How do you hold on to a surface that is neither wholly greasy nor wholly polar? This site on the cation transport regulator ChaB, from Oscillatoriaceae, is mostly helical, and it mixes alanines, valines and a methionine with serines, asparagines, tyrosines and a glutamate. A binder has to cover the nonpolar patches without stranding the polar groups between them. The structures and binding changes described here came from computational modelling, and none was measured.

The target sequence: MAVKLEDLSPEVREQLTDGSEQYFLAAFNSAYENGMDEESAMNVAWNSLGVNFEKGQDGKWHKKPEEPGIHYKAVTSGGN

The starting design, an 87-residue minibinder: SSLKELKKYMEELMEEVERAMEKAVEQGDEELLKKAQKDAIKDFREIAKLFPDISKKDLKKVTEDFFTKVIAHRIEKKEIIEELKNQ

Computed backbone of the complex, before any changes:
């Protein structure tokens, strides 16, 4: 039985944004379909979010920056 | 300790999983990707049977950690296959 977004409690749904809700559901359903109990599948889903998402100070999961290898200070308009 | 040894096997198994999923991506084969995930989970469970002295709590935690890595990797690779299919 696949869990849908509307099956999640309001407290869970409020934390999920920027596509994290679909990622969460995919991870939960995959774990559950591969024989994990519901508690473990929920833990896997939350842990999996940390791979591509981070929890912000607003209490919501936001997608991590995807600028691999480049974190230099940008100098706009000549940067002085 | 038995837990440290199981974690070592888990790391080696994950390396094999990553290679298998890379082959699935190279072939654009989503079913091969699903198979790699299923096989990884099965193999982990067989390896875990070699360590019956590990506590249920520790085994549950290690199992969740392994599933997390495998499933996250599969989702990432599935997205790549879908992008290639749409080109």
């Amino acid at each position: 039985m696949a869990v849908k977004l509307e099956d999640l409690s309001p407290e869970v749904r409020e934390q999920l944004t920027d596509g994290s809700e679909q990622y969460f559901l995919a991870a939960f359903n995959s774990a559950y379909e591969n024989g994990m109990d519901e508690e473990s599948a929920m833990n896997v889903a939350w842990n999996s979010l940390g791979v591509n998402f981070e929890k912000g100070q607003d209490g919501k999961w936001h997608k991590k920056p995807e600028e691999p290898g480049i974190h230099y200070k940008a100098v706009t308009s000549g940067g002085n | 300790s038995s837990l440290k040894e199981l974690k070592k096997y888990m790391e080696e198994l994950m390396e094999e999983v990553e290679r298998a999923m890379e082959k699935a991506v190279e072939q654009g084969d989503e079913e091969l990707l699903k198979k790699a995930q299923k096989d990884a989970i099965k193999d982990f469970r067989e390896i875990a049977k070699l360590f019956p002295d590990i506590s249920k709590k520790d085994l549950k935690k290690v199992t969740e950690d392994f599933f997390t890595k495998v499933i996250a990797h599969r989702i990432e690779k599935k997205e790549i296959i879908e992008e290639l299919k749409n080109q």

The binder's third helix supplied most of the starting interface, through Lys60, Glu64, Phe67, Thr68, Ile71, Ala72 and Ile75. From its second helix, Ile41 and Arg45 met the target's Asn34. Each candidate was made by editing the incumbent, the best binder up to that point.

## Candidate 1: Lys60Glu and Glu64Tyr

Relative to the starting design, Lys60Glu with Glu64Tyr greatly weakened the predicted association. Lys60 had formed a salt bridge with the target's Glu39, while Glu64 had hydrogen-bonded to target Ser40 and Asn43. The edited binder could not be placed reliably, so its contacts are unknown. Like charges at the old bridge or a bulky ring at 64 could have been responsible. The starting design stayed.

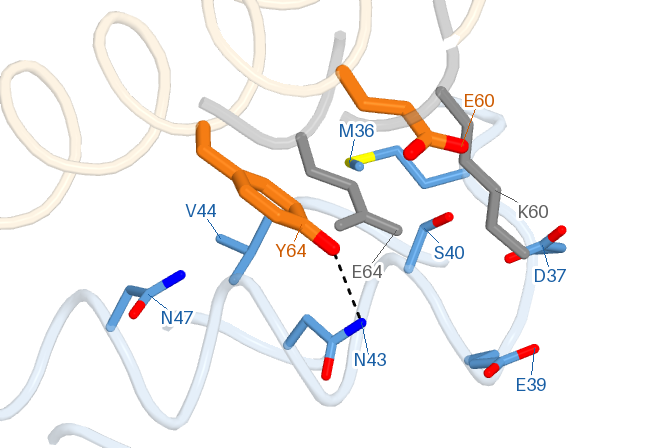
Glu64Tyr and Lys60Glu near target Glu39, Ser40 and Asn43, with old side chains gray, new ones orange and target residues blue. Here and below, any dashes link polar atoms that lie close in one sampled model; the text goes by what most predictions agree on, which may be fewer bonds.

## Candidate 2: Ala72Thr

With Ala72Thr applied, binding was expected to strengthen. The alanine had reached only the target's Val51, whereas threonine rested against both Val51 and Ser48. A small side chain carrying a methyl and a hydroxyl plausibly suited this half-polar spot, filling a little more space without crowding it. This candidate became the incumbent.

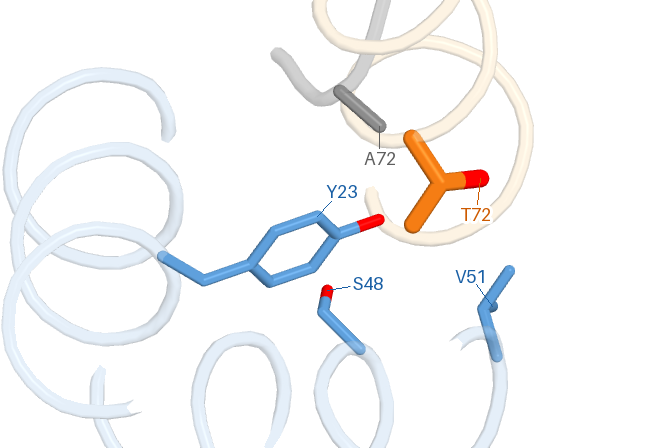
Ala72Thr beside target Tyr23, Ser48 and Val51.

## Candidate 3: Glu64His

The binder bearing Glu64His fell far below the incumbent in predicted binding. Glutamate had lain against target Met36, Ser40, Asn43 and Val44, hydrogen-bonding to the serine and the asparagine. Histidine kept Met36 and the Ser40 bond but let go of Asn43 and Val44, and the binder's Lys60 lost its salt bridge. A rigid ring apparently could not replace a flexible chain ending in a carboxylate. The edit was dropped.

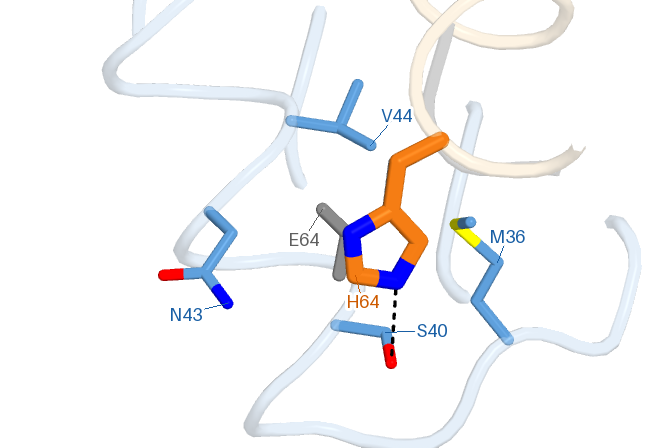
Glu64His among target Met36, Ser40, Asn43 and Val44.

## Candidate 4: Glu26Ser, Glu64Ile and Ile71Asp

Under Glu26Ser, Glu64Ile and Ile71Asp, computed affinity went down sharply. Position 26, in the first helix, had no lasting target contact either way. Isoleucine at 64 kept most of the packing but could offer no hydrogen bonds. Ile71 had covered target Ala27, Ser30 and Ala31; aspartate kept only Ala27 of these and bonded to Ser48, and the binder shifted its position. Removing a polar anchor and putting charge on an alanine patch may both have hurt. None was kept.

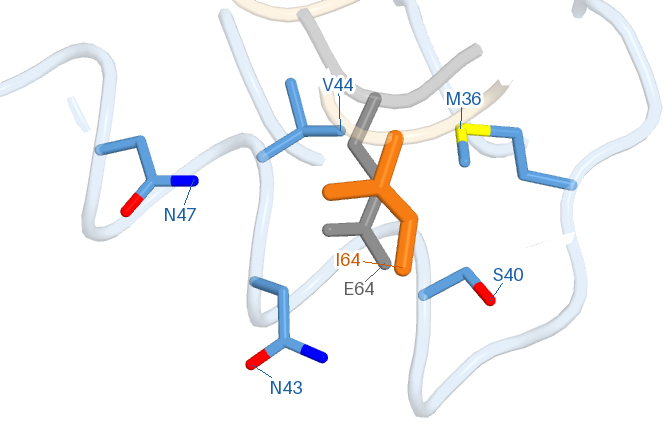
Glu64Ile with target Met36, Ser40, Asn43, Val44 and Asn47.

## Candidate 5: Gln37Val, Thr63Leu and Thr72Glu

Compared with the incumbent, Gln37Val, Thr63Leu and Thr72Glu weakened the modelled association. Position 37, in the second helix, still only grazed the target. Leu63 settled onto target Met36, and Glu72 retained threonine's neighbors, Ser48 and Val51. Although new contacts appeared elsewhere, the binder's Glu64 slipped off target Val44, and its Ile71 left Ser30 and Ala31. That loosening of central packing may have outweighed the gains, and the set was discarded.

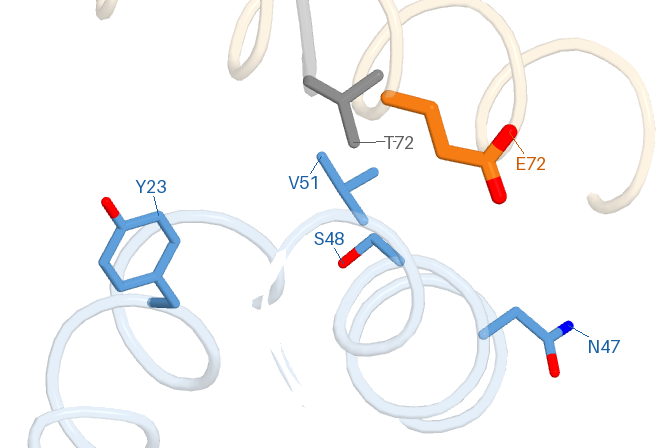
Thr72Glu near target Tyr23, Asn47, Ser48 and Val51.

## Candidate 6: Glu22Gly

When Glu22Gly was applied, binding was predicted to persist about unchanged. Neither residue at this first-helix position engaged the target consistently. Glycine tends to destabilize helices, but any such cost did not show in this comparison. The incumbent remained.

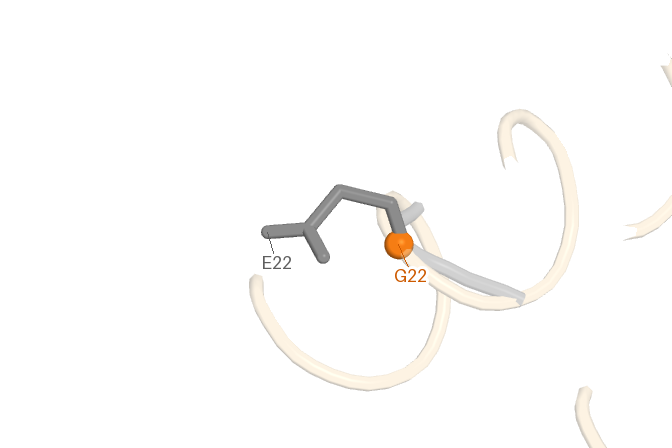
Glu22Gly, with the old binder laid onto the new pose and no target residue close enough to draw.

## Candidate 7: Glu22Asp

The binder bearing Glu22Asp performed much like the incumbent in the model. Aspartate kept the charge on a shorter chain and likewise found no stable partner on the target. Together with the glycine result, this suggested that the interface asked little of position 22. Glutamate stayed.

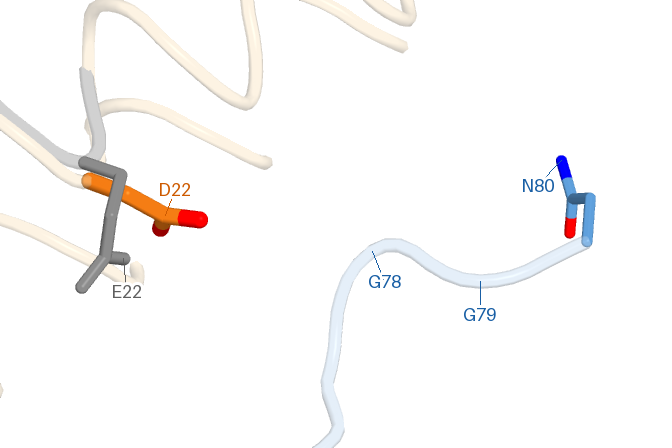
Glu22Asp with target Gly78, Gly79 and Asn80.

## Candidate 8: Lys69Tyr and Glu83Arg

Under Lys69Tyr and Glu83Arg, predicted affinity went up. Neither third-helix position held a lasting target contact, before or after. The visible gain was at the binder's Glu76, which now hydrogen-bonded to target Tyr23 and Asn52, while the Lys60 salt bridge disappeared. The edits may have helped indirectly, by altering how this end of the helix sat, but their contributions could not be separated. Both were carried forward.

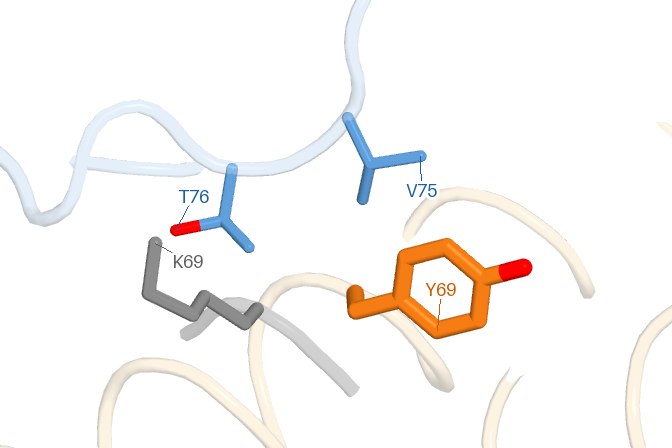
Lys69Tyr with target Val75 and Thr76.

## Candidate 9: Asp65Ser and Ile75Val

Against the new incumbent, Asp65Ser with Ile75Val greatly weakened the computed association. Asp65 had only brushed target Thr76 and Gly78, and serine lost that touch. Ile75 had spanned target Tyr23, Ala26 and Ala27, but valine, one carbon smaller, reached only the tyrosine. Alanines project so little that the binder must supply the reach, which makes the valine a likely, though unproven, cause. Lys60 regained its bridge, yet the pair was rejected.

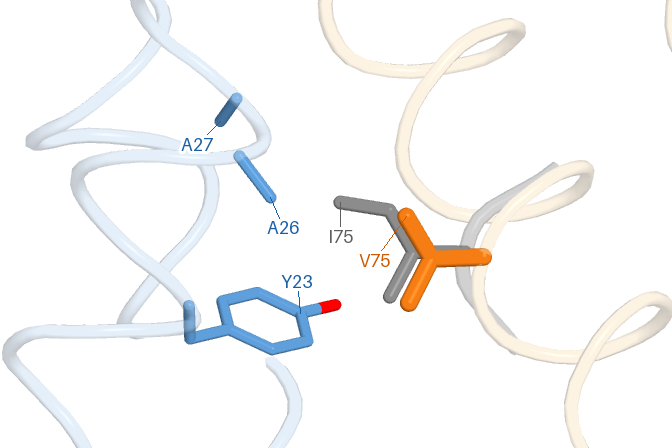
Ile75Val over target Tyr23, Ala26 and Ala27.

## Candidate 10: Arg45Glu, Lys60Trp and His73Asp

With Arg45Glu, Lys60Trp and His73Asp in place, binding was expected to weaken considerably. Arg45 had donated a hydrogen bond to the backbone of target Asn34, a role glutamate could not fill. Position 73 stayed clear of the target. Trp60 leaned on target Ser40 and bonded to it, while the binder's Glu64 lost its hold on that serine, as though displaced. The binder's Gln37 also lost a bond to target Ser30. Any of these losses could have contributed, and the incumbent stood.

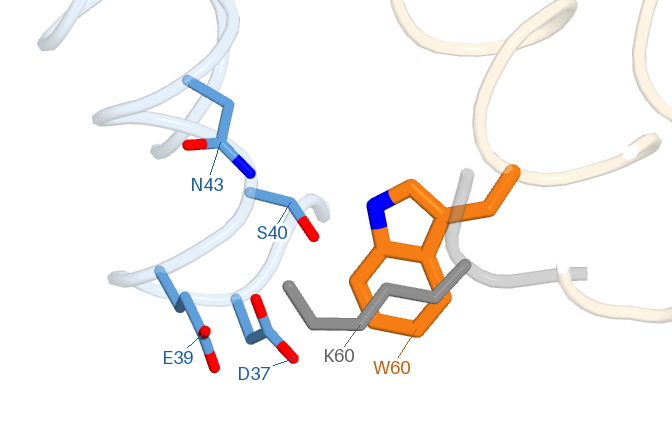
Lys60Trp near target Asp37, Glu39, Ser40 and Asn43.

## Candidate 11: Glu18Lys

The binder bearing Glu18Lys roughly matched the incumbent in predicted binding. This charge reversal sat in the first helix, away from the target. The bridge from Lys60 to target Glu39 reappeared without evident benefit, suggesting that it was a dispensable contact. The edit was not adopted.

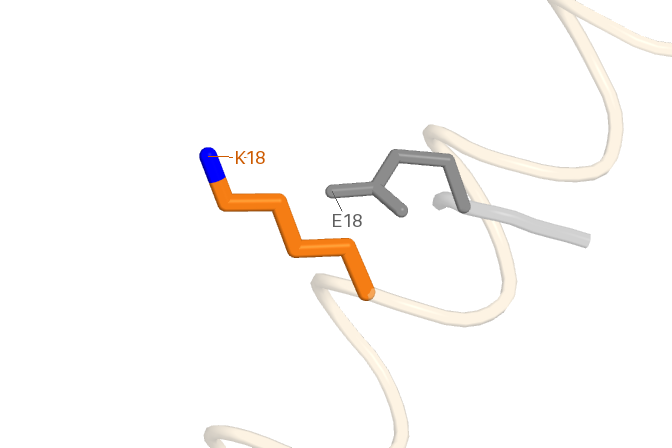
Glu18Lys, with no target residue near enough to be drawn.

## Candidate 12: Thr72Leu

Under Thr72Leu, modelled affinity fell steeply. Leucine kept target Val51 but exchanged Ser48 for Tyr23, and the binder's Glu76 lost its hydrogen bond to that tyrosine. The binder's Thr68 picked up Ser48 and the Lys60 bridge returned, but neither made up the difference. Leucine probably intruded on the space around Tyr23, so the earlier gain from alanine to threonine looked like a matter of fit more than of added bulk. Threonine was retained.

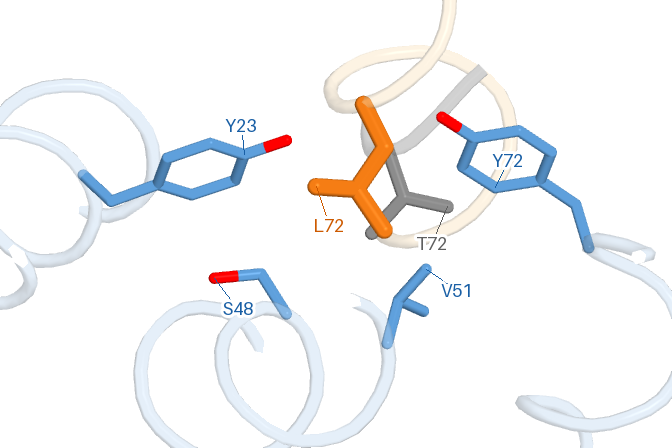
Thr72Leu among the target's Tyr23, Ser48, Val51 and Tyr72.

## Candidate 13: Ile80Glu

Relative to the incumbent, Ile80Glu did not appreciably alter the predicted association. The position lies toward the end of the third helix, and neither side chain made sustained contact with the target. Trading a hydrocarbon for a charge apparently mattered little there, and the incumbent was unchanged.

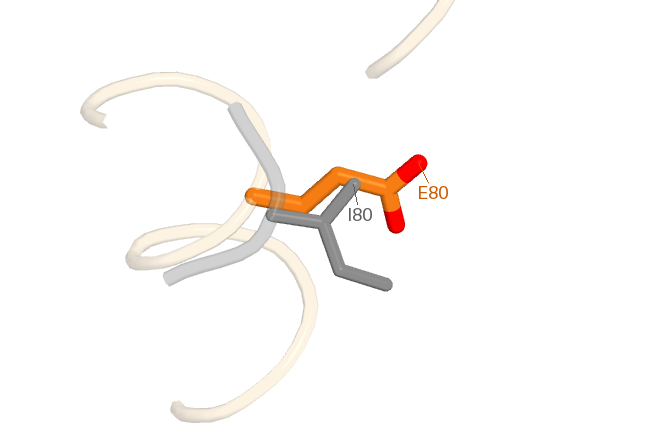
Ile80Glu, too far from the target for any of its residues to be drawn.

## Candidate 14: Lys34Arg, Gln37Met and Ile80Glu

When Lys34Arg, Gln37Met and Ile80Glu were applied together, binding was predicted to strengthen. The binder's positions 34 and 80 remained out of steady contact. Gln37 gave up its hydrogen bond to target Ser30, and methionine merely skimmed target Asn34, so the contacts did not explain the gain. Since Ile80Glu alone had made little difference, the second-helix edits or the combination presumably mattered. All three entered the incumbent.

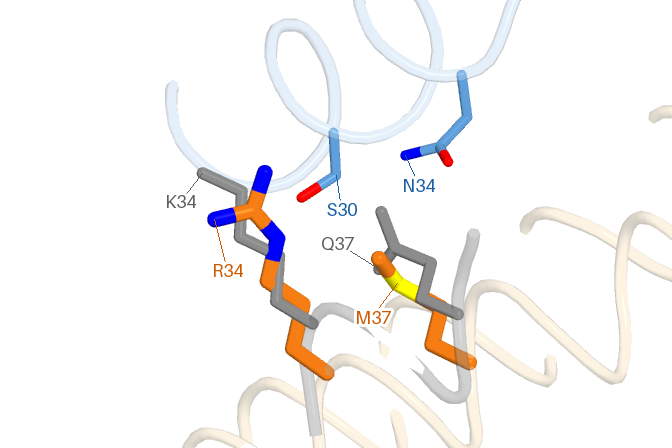
Gln37Met and Lys34Arg with the target's Ser30 and Asn34.

## Candidate 15: Arg45Gln, Phe67Met and Tyr69Phe

The binder bearing Arg45Gln, Phe67Met and Tyr69Phe was modelled to perform about as well as the incumbent. Gln45 lost arginine's backbone bond to target Asn34. Phe67 had nestled among target Ala31, Asn34, Met36 and Val44, whereas methionine kept only Met36. Position 69 still had no steady partner, and the Lys60 bridge came back. The thinner interface did not account for the level result; these positions may be forgiving, or the effects may have offset one another. The edits were left behind.

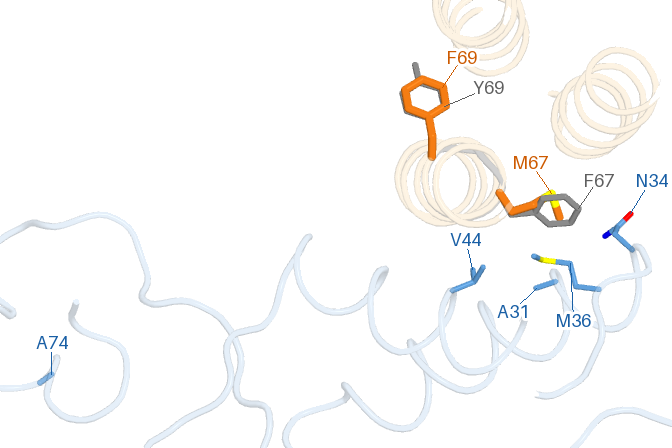
Phe67Met and Tyr69Phe with target Ala31, Asn34, Met36, Val44 and Ala74.

## Candidate 16: Met37Phe

Under Met37Phe, computed affinity held about steady. The new ring pressed against target Asn34, which methionine had only skimmed, but the binder's Phe67 lost contact with that same residue. One contact seemed simply to have replaced another, and the Lys60 bridge again returned without clear advantage. Methionine stayed.

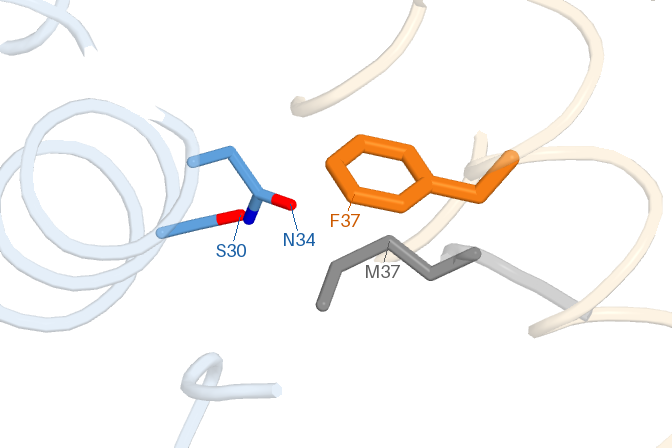
Met37Phe beside target Ser30 and Asn34.

## What the target wants

The best design was candidate 14, carrying Lys34Arg, Gln37Met, Lys69Tyr, Ala72Thr, Ile80Glu and Glu83Arg. Its interface was modelled with confidence, and its predicted binding was far better than that of the starting design.

The final sequence: SSLKELKKYMEELMEEVERAMEKAVEQGDEELLRKAMKDAIKDFREIAKLFPDISKKDLKKVTEDFFTYVITHRIEKKEEIERLKNQ

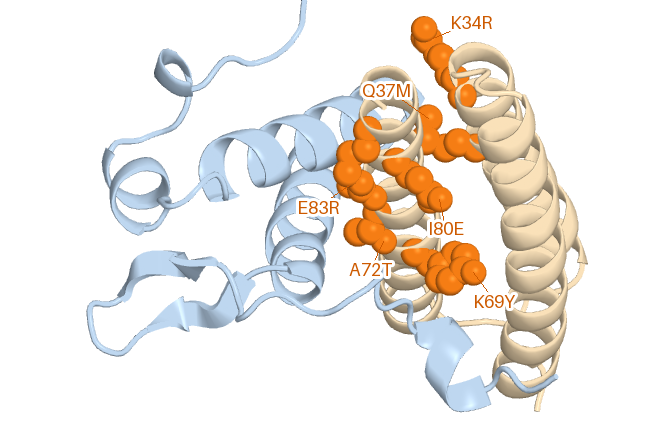
The final complex, with the target pale blue, the binder pale orange and side chains that differ from the start as orange spheres.

The predictions favor a binder helix with a nonpolar middle and a glutamate toward each end of the interface. Glu64 bonded to target Ser40 and Asn43, and every candidate that replaced it fared far worse, although only histidine was tested alone. Glu76 bonded to target Tyr23 and Asn52, but was never edited directly.

Between them, the predictions favor isoleucines at 71 and 75 to cover the target's alanines, and a compact threonine at 72 against target Ser48 and Val51. The binder's Phe67 and Thr68 completed this face, while Ile41 and Arg45 held target Asn34. Positions 45 and 67 showed some room for substitution, and the Lys60 salt bridge came and went without tracking the outcome.

The clearest things to avoid in these models are losing the carboxylate at 64 and putting a side chain as bulky as leucine at 72. Combined edits also argue against charge at 71, a smaller residue at 75 and a large ring at 60 that competes with Glu64 for the target's Ser40.